User: The target is a metallopeptidase family protein from Bacillota.

Target sequence: MTFDAFADAADQLAEQIPPELLEGLNGGIQVSREERRNPGDPPDVRILGEYVTDPYLGAQILLYHGSFRRLFATEPEEVWLEELATTLRHELRHHMENRAGLEDLDREDVEELRRLWEEWVEASGGEA

Starting binder sequence: RKESRAVPVIDPDGERRFRYVDDDAELDREFDALLDFWDEAVAAGSASREQLVRIVLLFARER

The two are predicted to dock like this:
């Protein structure tokens, strides 16, 4: 998948995210040509995406086309799209974790909402 | 603070393998299921978007 196709796919996946979940992500979802590595990681590890926070610039999600190309260059497009969706949702979960640390939740509302969630899980068979 | 999704490219013995570096796969699957619940609840009118944001925040806080 080319960088331009990767960027288009990332935009399409981002449009499927409910905008209420993107609150506070003022740096948005960005794609990079970079092949990303941490110097302290094993040499065969690549970073597919990052959730980055800054006190002044806010939060952003970065998706690394160079790392995807390293891992998936010979794979069909559907494999790229599946892994891109997984990576984006992984970083979105970190954004929600960050927001949850900043918000007060009313205990009574939380208990009712948890019941609704648990009922849905049971009714649907409990799997993704 | 940075939190990242990382996977191996080639294992130490030179065989190419795809492995996830952390154990978050189950949490990611549960999060995906929660997003599917969101879509169904909005379509059915069974919860407000504010309630759904709070369910997602509850999931994130408890994990």
């Amino acid at each position: 998948m080319t960088f331009d196709a990767f960027a288009d796919a990332a935009d399409q996946l981002a449009e499927q995210i409910p905008p209420e979940l993107l609150e506070g992500l003022n740096g948005g979802i960005q794609v990079s040509r970079e092949e990303r590595r941490n110097p302290g990681d094993p040499p065969d590890v690549r970073i597919l995406g990052e959730y980055v926070t800054d006190p002044y610039l806010g939060a952003q999600i970065l998706l690394y086309h160079g790392s995807f190309r390293r891992l998936f260059a010979t794979e069909p497009e559907e494999v790229w799209l599946e892994e891109l969706a997984t990576t984006l949702r992984h970083e979105l979960r970190h954004h929600m974790e960050n927001r949850a640390g900043l918000e007060d939740l009313d205990r009574e509302d939380v208990e009712e909402l948890r019941r609704l969630w648990e009922e849905w899980v049971e009714a649907s068979g409990g799997e993704a | 603070r940075k939190e990242s999704r990382a996977v191996p490219v080639i294992d130490p013995d030179g065989e190419r393998r795809f492995r996830y570096v952390d154990d978050d796969a189950e949490l990611d699957r549960e999060f995906d299921a929660l997003l599917d619940f969101w879509d169904e609840a909005v379509a059915a009118g069974s919860a407000s978007r504010e309630q759904l944001v709070r369910i997602v925040l509850l999931f994130a806080r408890e994990r």

Expert: All the structures and effects discussed here come from computation, and none from experiment.

User: What happens with Ala6 to Val, Phe18 to Leu and Arg61 to Ala together in the binder?

Expert: The predicted effect is positive, and this mutant becomes the working design. On the first strand, Ala6 only grazes the target, whereas Val6 packs against target Leu48 and forms a backbone hydrogen bond with Arg46. Valine's branched side chain suits a strand, which may help the pairing. On the second strand, Leu18 keeps target Phe72 and trades Leu71 for Glu83, while Ala61 in the second helix largely gives up target Leu105. With the mutations arriving together, none can take the credit.

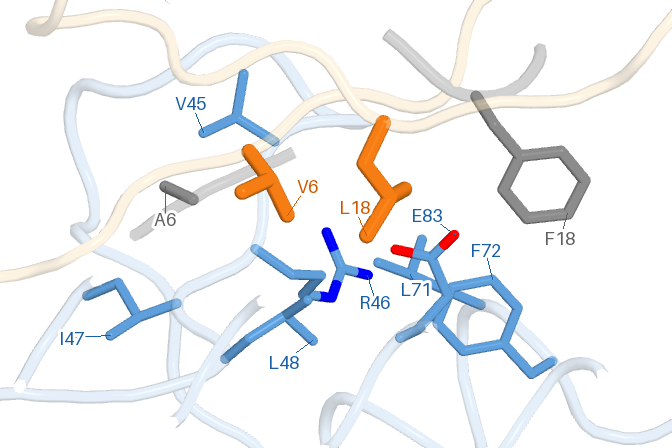
Ala6 to Val and Phe18 to Leu near target Arg46, Leu48, Leu71 and Phe72, with old side chains gray, new ones orange and target residues blue. Only one of the repeated predictions is pictured each time, with dashes for its possible hydrogen bonds; some don't hold up in repeat predictions, and the text doesn't count them.

User: What about Arg49 to Asn?

Expert: It ranks about the same, so the working design stands. Arg49, in the second helix, forms a salt bridge with target Glu20. Asn49 still lies against that glutamate and hydrogen bonds to it, which suggests the positive charge is dispensable.

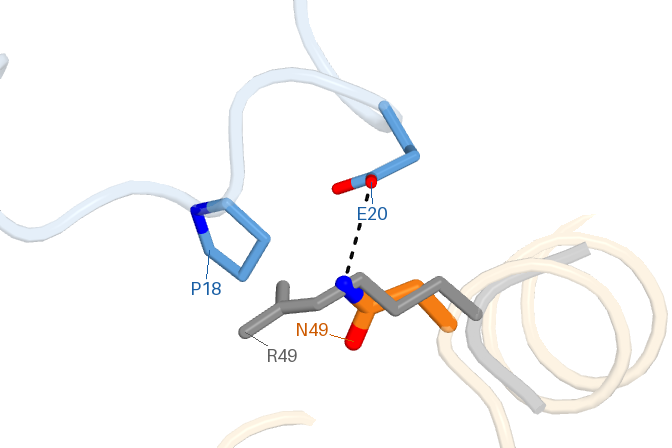
Arg49 to Asn beside target Pro18 and Glu20.

User: And Leu27 to Phe, Ile55 to Val and Glu62 to Asp in one mutant?

Expert: That mutant scores below the working design and is dropped. Phe27 in the first helix rests on target Arg93 as leucine does, and Asp62 keeps the salt bridge to target Arg114. The shorter Val55 holds target Trp117 but loses Leu113, and binder Phe37 and Asp36 lose their packing on target Trp117 and Trp120, respectively. Thinner coverage of these hydrophobic residues could matter, but the mutations cannot be separated here.

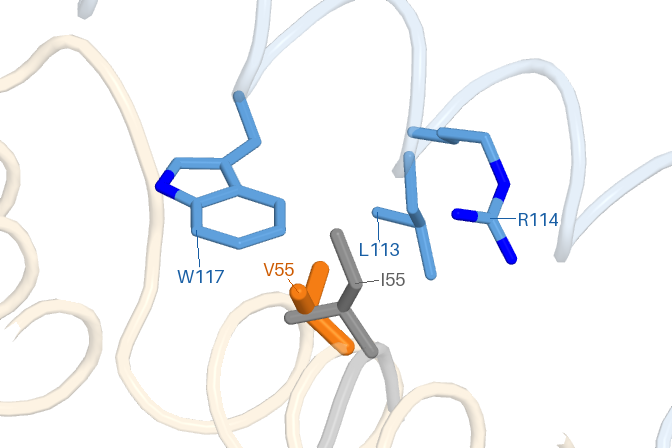
Ile55 to Val near target Leu113, Arg114 and Trp117.

User: How does the combination of Lys2 to Tyr, Glu40 to Asp and Ala60 to Ser do?

Expert: The predicted effect is neutral, and none is kept. Tyr2 adds packing on target Tyr51 and retains the backbone hydrogen bond to it, which needs no particular side chain. Asp40 still hydrogen bonds to target Trp120, and Ser60 sits against target Met96 and Glu97 as alanine does. The main interactions survive, consistent with the unchanged rank.

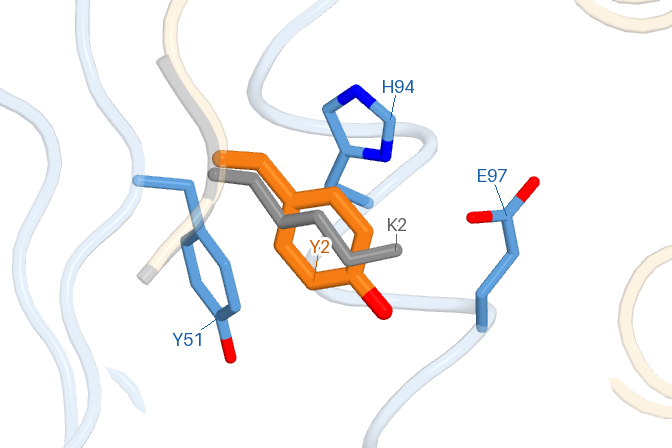
Lys2 to Tyr near target Tyr51, His94 and Glu97.

User: What does Val53 to Tyr do?

Expert: It scores level with the working design and is not adopted. Val53, in the second helix, touches target Glu20. Tyrosine reaches instead to target Met96 and Arg99, and hydrogen bonds with Arg99 and Glu103. The new contacts bring no net gain, perhaps because they merely offset the lost one.

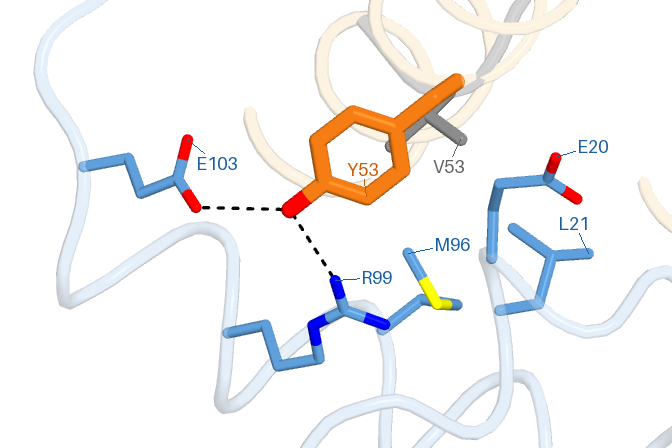
Val53 to Tyr among target Glu20, Met96, Arg99 and Glu103.

User: Does Arg16 to Gln change anything?

Expert: The rank barely moves, so arginine stays. On the second strand, a salt bridge with target Glu75 gives way to a hydrogen bond with the backbone of target Leu71. One polar contact seems about as useful as the other.

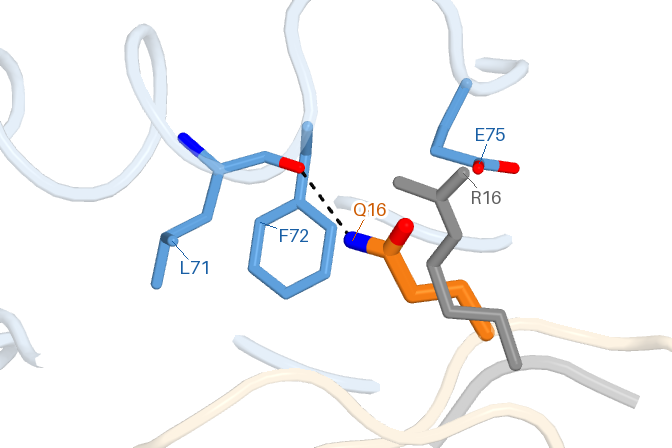
Arg16 to Gln near target Leu71, Phe72 and Glu75.

User: How about Asp28 to Tyr?

Expert: This mutant is expected to be a weaker binder and is set aside. From the first helix, Asp28 hydrogen bonds to target His90 and forms a salt bridge with Arg93. Tyrosine lies against both but makes neither bond, and binder Asp23 also loses its salt bridge to Arg93. This patch appears to favor a small carboxylate over a neutral ring.

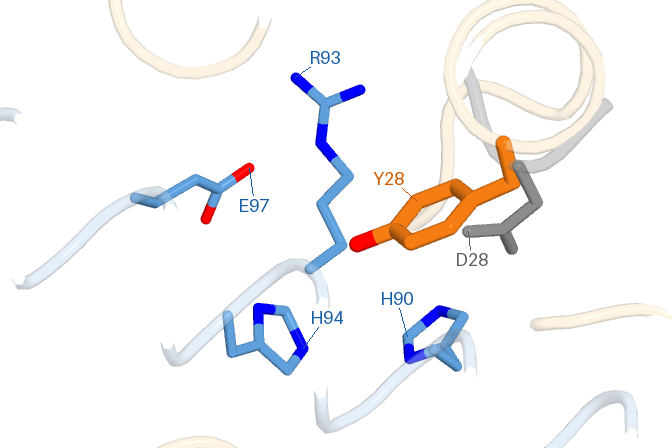
Asp28 to Tyr facing target His90 and Arg93.

User: What is the effect of Ala60 to Phe?

Expert: It ranks alongside the working design, which keeps alanine. The ring preserves the contacts with target Met96 and Glu97 and extends to Arg93, while binder Asp32 stops packing on target Arg89. There seems to be room for bulk here, but no reward for it.

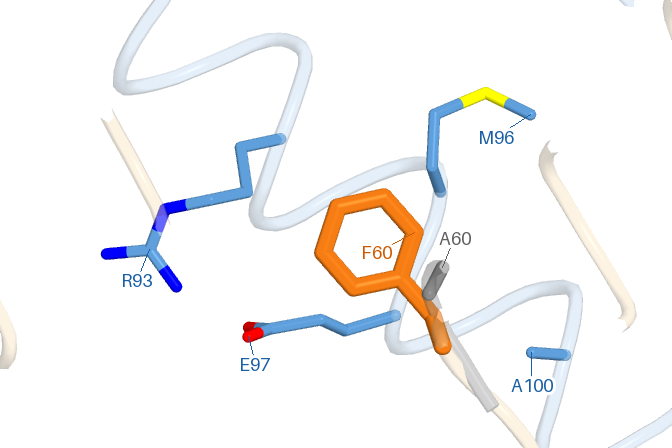
Ala60 to Phe near target Arg93, Met96 and Glu97.

User: And its neighbor, Phe59 to Trp?

Expert: The predicted effect is positive, so Trp59 enters the working design. Both rings lie against target Arg93, and the broader indole may cover the arginine more effectively. Other contacts shift too: binder Phe37 and Ala47 meet target Leu113 as Gln51 leaves it, and binder Leu58 moves from target Val110 to Leu105. Part of the benefit could therefore come from how the helices settle.

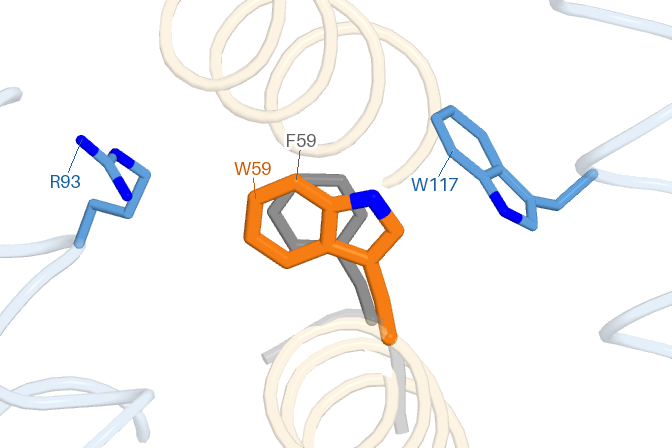
Phe59 to Trp with target Arg93 and Trp117.

User: What happens with Phe31 to Leu?

Expert: It ranks far worse and is discarded. Phe31 projects from the first helix onto target Leu92, Arg93 and Met96. Leucine keeps Leu92 and Arg93 but no longer reaches Met96. It is still hydrophobic, so the likely problem is a size and shape that leave this site underfilled.

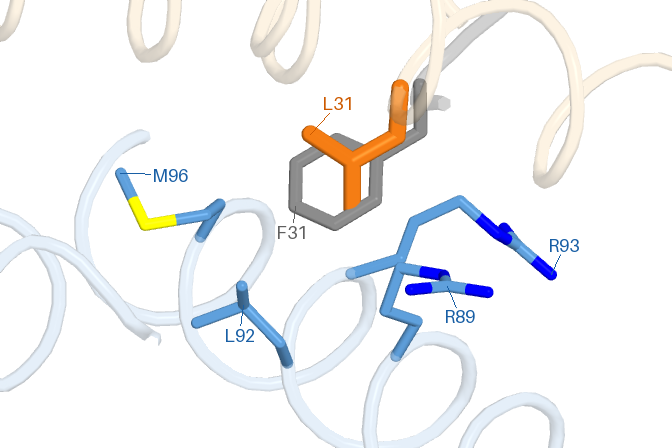
Phe31 to Leu against target Arg89, Leu92, Arg93 and Met96.

User: What if Phe31 to Leu comes with Asp36 to Thr and Trp59 to Phe?

Expert: This mutant also scores far below the working design, and nothing carries forward. Leu31 touches target Arg89 but again misses Met96. Thr36 has no stable contact where aspartate meets target Trp120, and Phe59 only brushes target Arg93. Since Leu31 alone causes a large drop, it could account for this one, leaving the cost of the others unclear.

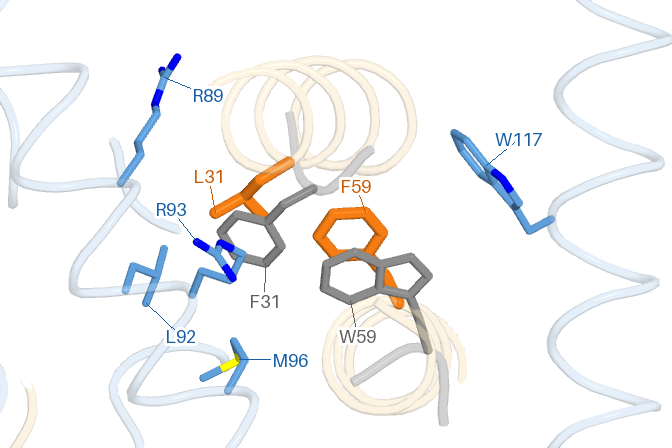
Phe31 to Leu and Trp59 to Phe near target Leu92, Arg93, Met96 and Trp117.

User: How does Glu62 to Gln fare?

Expert: There is no clear predicted effect, and glutamate remains. Near the end of the second helix, Glu62 forms salt bridges with target Arg107 and Arg114, while glutamine hardly meets Arg107 and loses Arg114. These bridges apparently add little, possibly because water competes for charges at a chain's end.

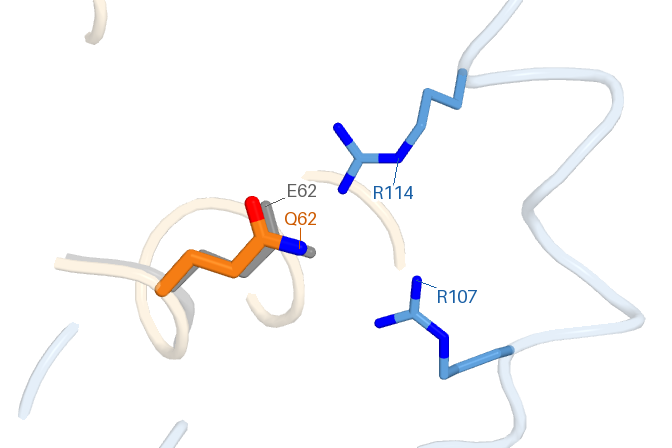
Glu62 to Gln near target Arg107 and Arg114.

User: What about Phe31 to Tyr?

Expert: The predicted effect is strongly negative, so Phe31 stays. Like leucine, tyrosine keeps target Leu92 and Arg93 but loses Met96. Its hydroxyl may be hard to accommodate among nonpolar groups, displacing the ring. With both a smaller and a larger residue doing so poorly, the site seems closely fitted to phenylalanine.

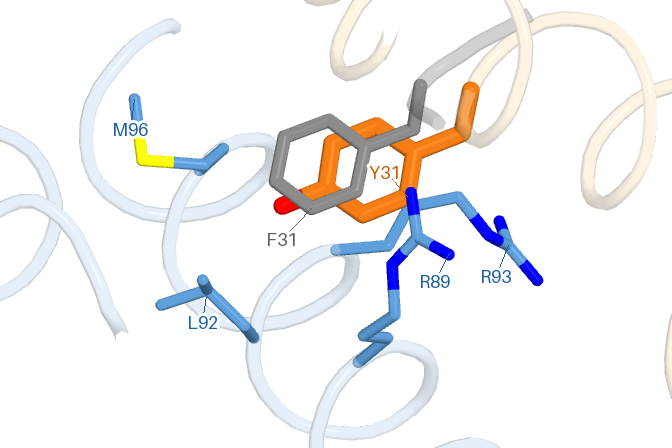
Phe31 to Tyr against target Arg89, Leu92, Arg93 and Met96.

User: And Arg49 to Ile?

Expert: It scores about even and is not kept. Isoleucine packs on target Glu20 without arginine's salt bridge. Charged, polar and nonpolar residues all rank alike here, so the bond to Glu20 probably contributes little.

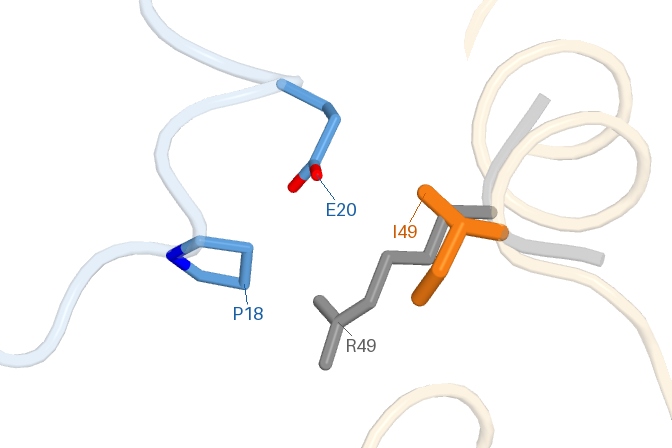
Arg49 to Ile beside target Pro18 and Glu20.

User: What does Glu3 to Arg do?

Expert: The ranking is essentially unchanged, and so is the working design. On the first strand, Glu3 forms a salt bridge with target Arg36 but sits near the like charge of target Glu50. Arginine reverses this, pairing with Glu50 while approaching Arg36. Both hydrogen bond to target Asn38, so the swap seems to exchange one attraction and repulsion for another.

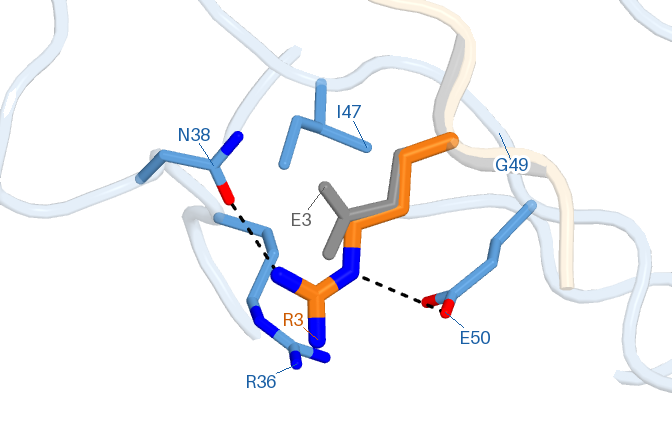
Glu3 to Arg among target Arg36, Asn38, Ile47 and Glu50.

User: How does Leu27 to Phe do on its own?

Expert: It ranks worse, and leucine is retained. Either residue packs on target Arg93, so the direct contact does not explain the drop. Farther away, binder Phe37 and Ala47 lose target Leu113, and binder Leu58 loses target Leu105, hinting that the ring shifts the helices. This mutation may also have contributed to the earlier decline alongside Val55 and Asp62.

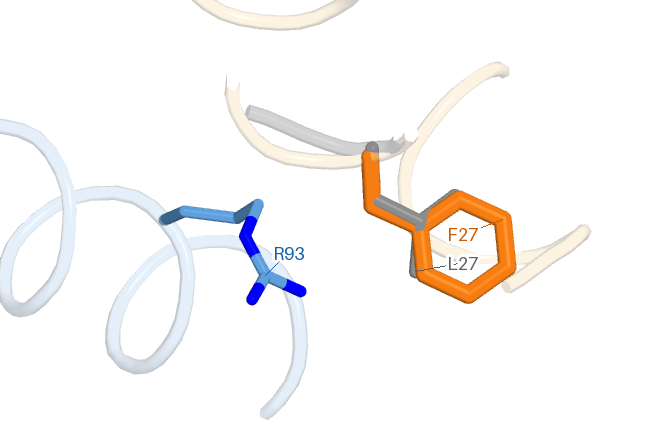
Leu27 to Phe beside target Arg93.

User: What about Glu3 to Gln?

Expert: This mutant is expected to be a stronger binder and becomes the working design. Glutamine keeps the hydrogen bond to target Asn38 and the packing on Ile47 and Glu50, while giving up the salt bridge with Arg36. Glutamate and arginine each face a like charge here, so a neutral amide plausibly gains by being repelled by neither neighbor.

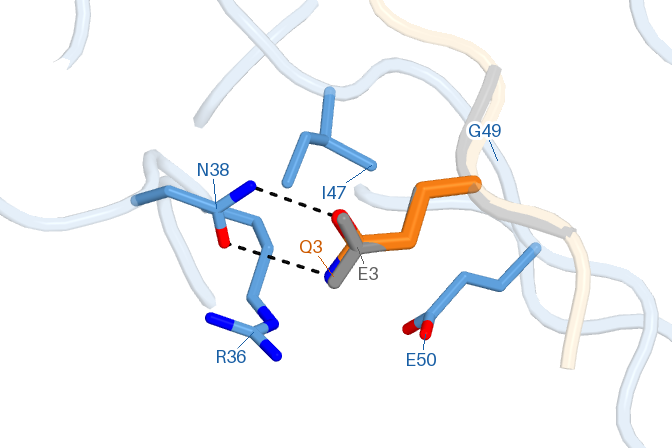
Glu3 to Gln among target Arg36, Asn38, Ile47 and Glu50.

User: And Leu18 to Phe?

Expert: It scores above the working design and is kept, restoring the starting residue. Leu18 at this stage touches target Leu71 and Phe72, whereas phenylalanine leaves Leu71 and spans Leu48, Phe72, Glu83 and Thr86. Binder Arg17 also gains packing on target Val79 and a salt bridge with Glu82. The larger ring seems to fill this site more fully. That suggests the first mutant's gain came from Val6, Ala61 or both, although the surrounding sequence has since changed.

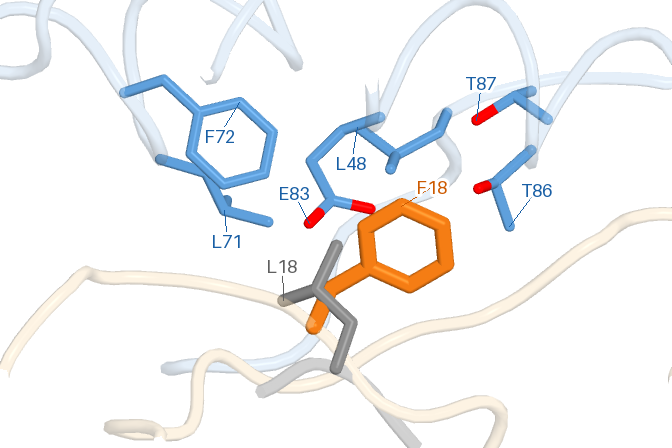
Leu18 to Phe among target Leu48, Leu71, Phe72, Glu83 and Thr86.

User: Which design is best overall, and what does this target want from a binder?

Expert: The best is that last mutant, which ranks far better than the start and has a confidently predicted interface. It carries Glu3 to Gln, Ala6 to Val, Phe59 to Trp and Arg61 to Ala.

Final sequence: RKQSRVVPVIDPDGERRFRYVDDDAELDREFDALLDFWDEAVAAGSASREQLVRIVLLWAAER

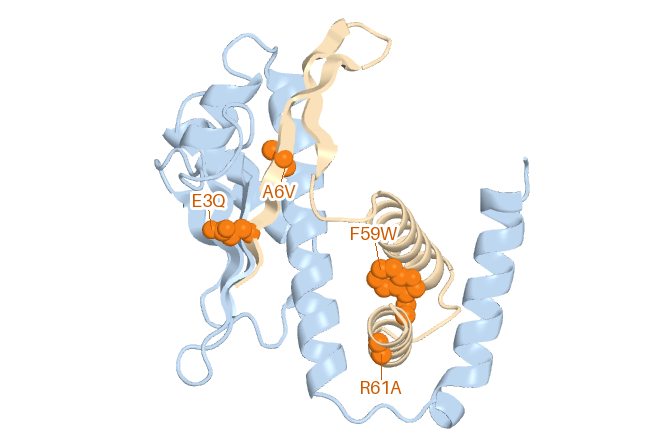
The final complex, with the target pale blue, the binder pale orange and side chains that differ from the start shown as orange spheres.

The predictions favor well-fitted aromatic residues on the binder: above all Phe31 against target Leu92, Arg93 and Met96, along with Trp59 on target Arg93 and Phe18 between target Leu48 and Phe72. They also favor a carboxylate at position 28 for target His90 and Arg93, and a neutral amide at position 3 between target Arg36 and Glu50. The binder's first strand pairs with the target through its backbone and includes Val6, though that residue's benefit is never isolated.

Binder positions 16, 49, 53, 60 and 62 tolerate the substitutions tried, with no predicted gain from added bulk at 53 or 60. The changes to avoid, by these predictions, are phenylalanine at 27, tyrosine at 28 and, most of all, leucine or tyrosine at 31.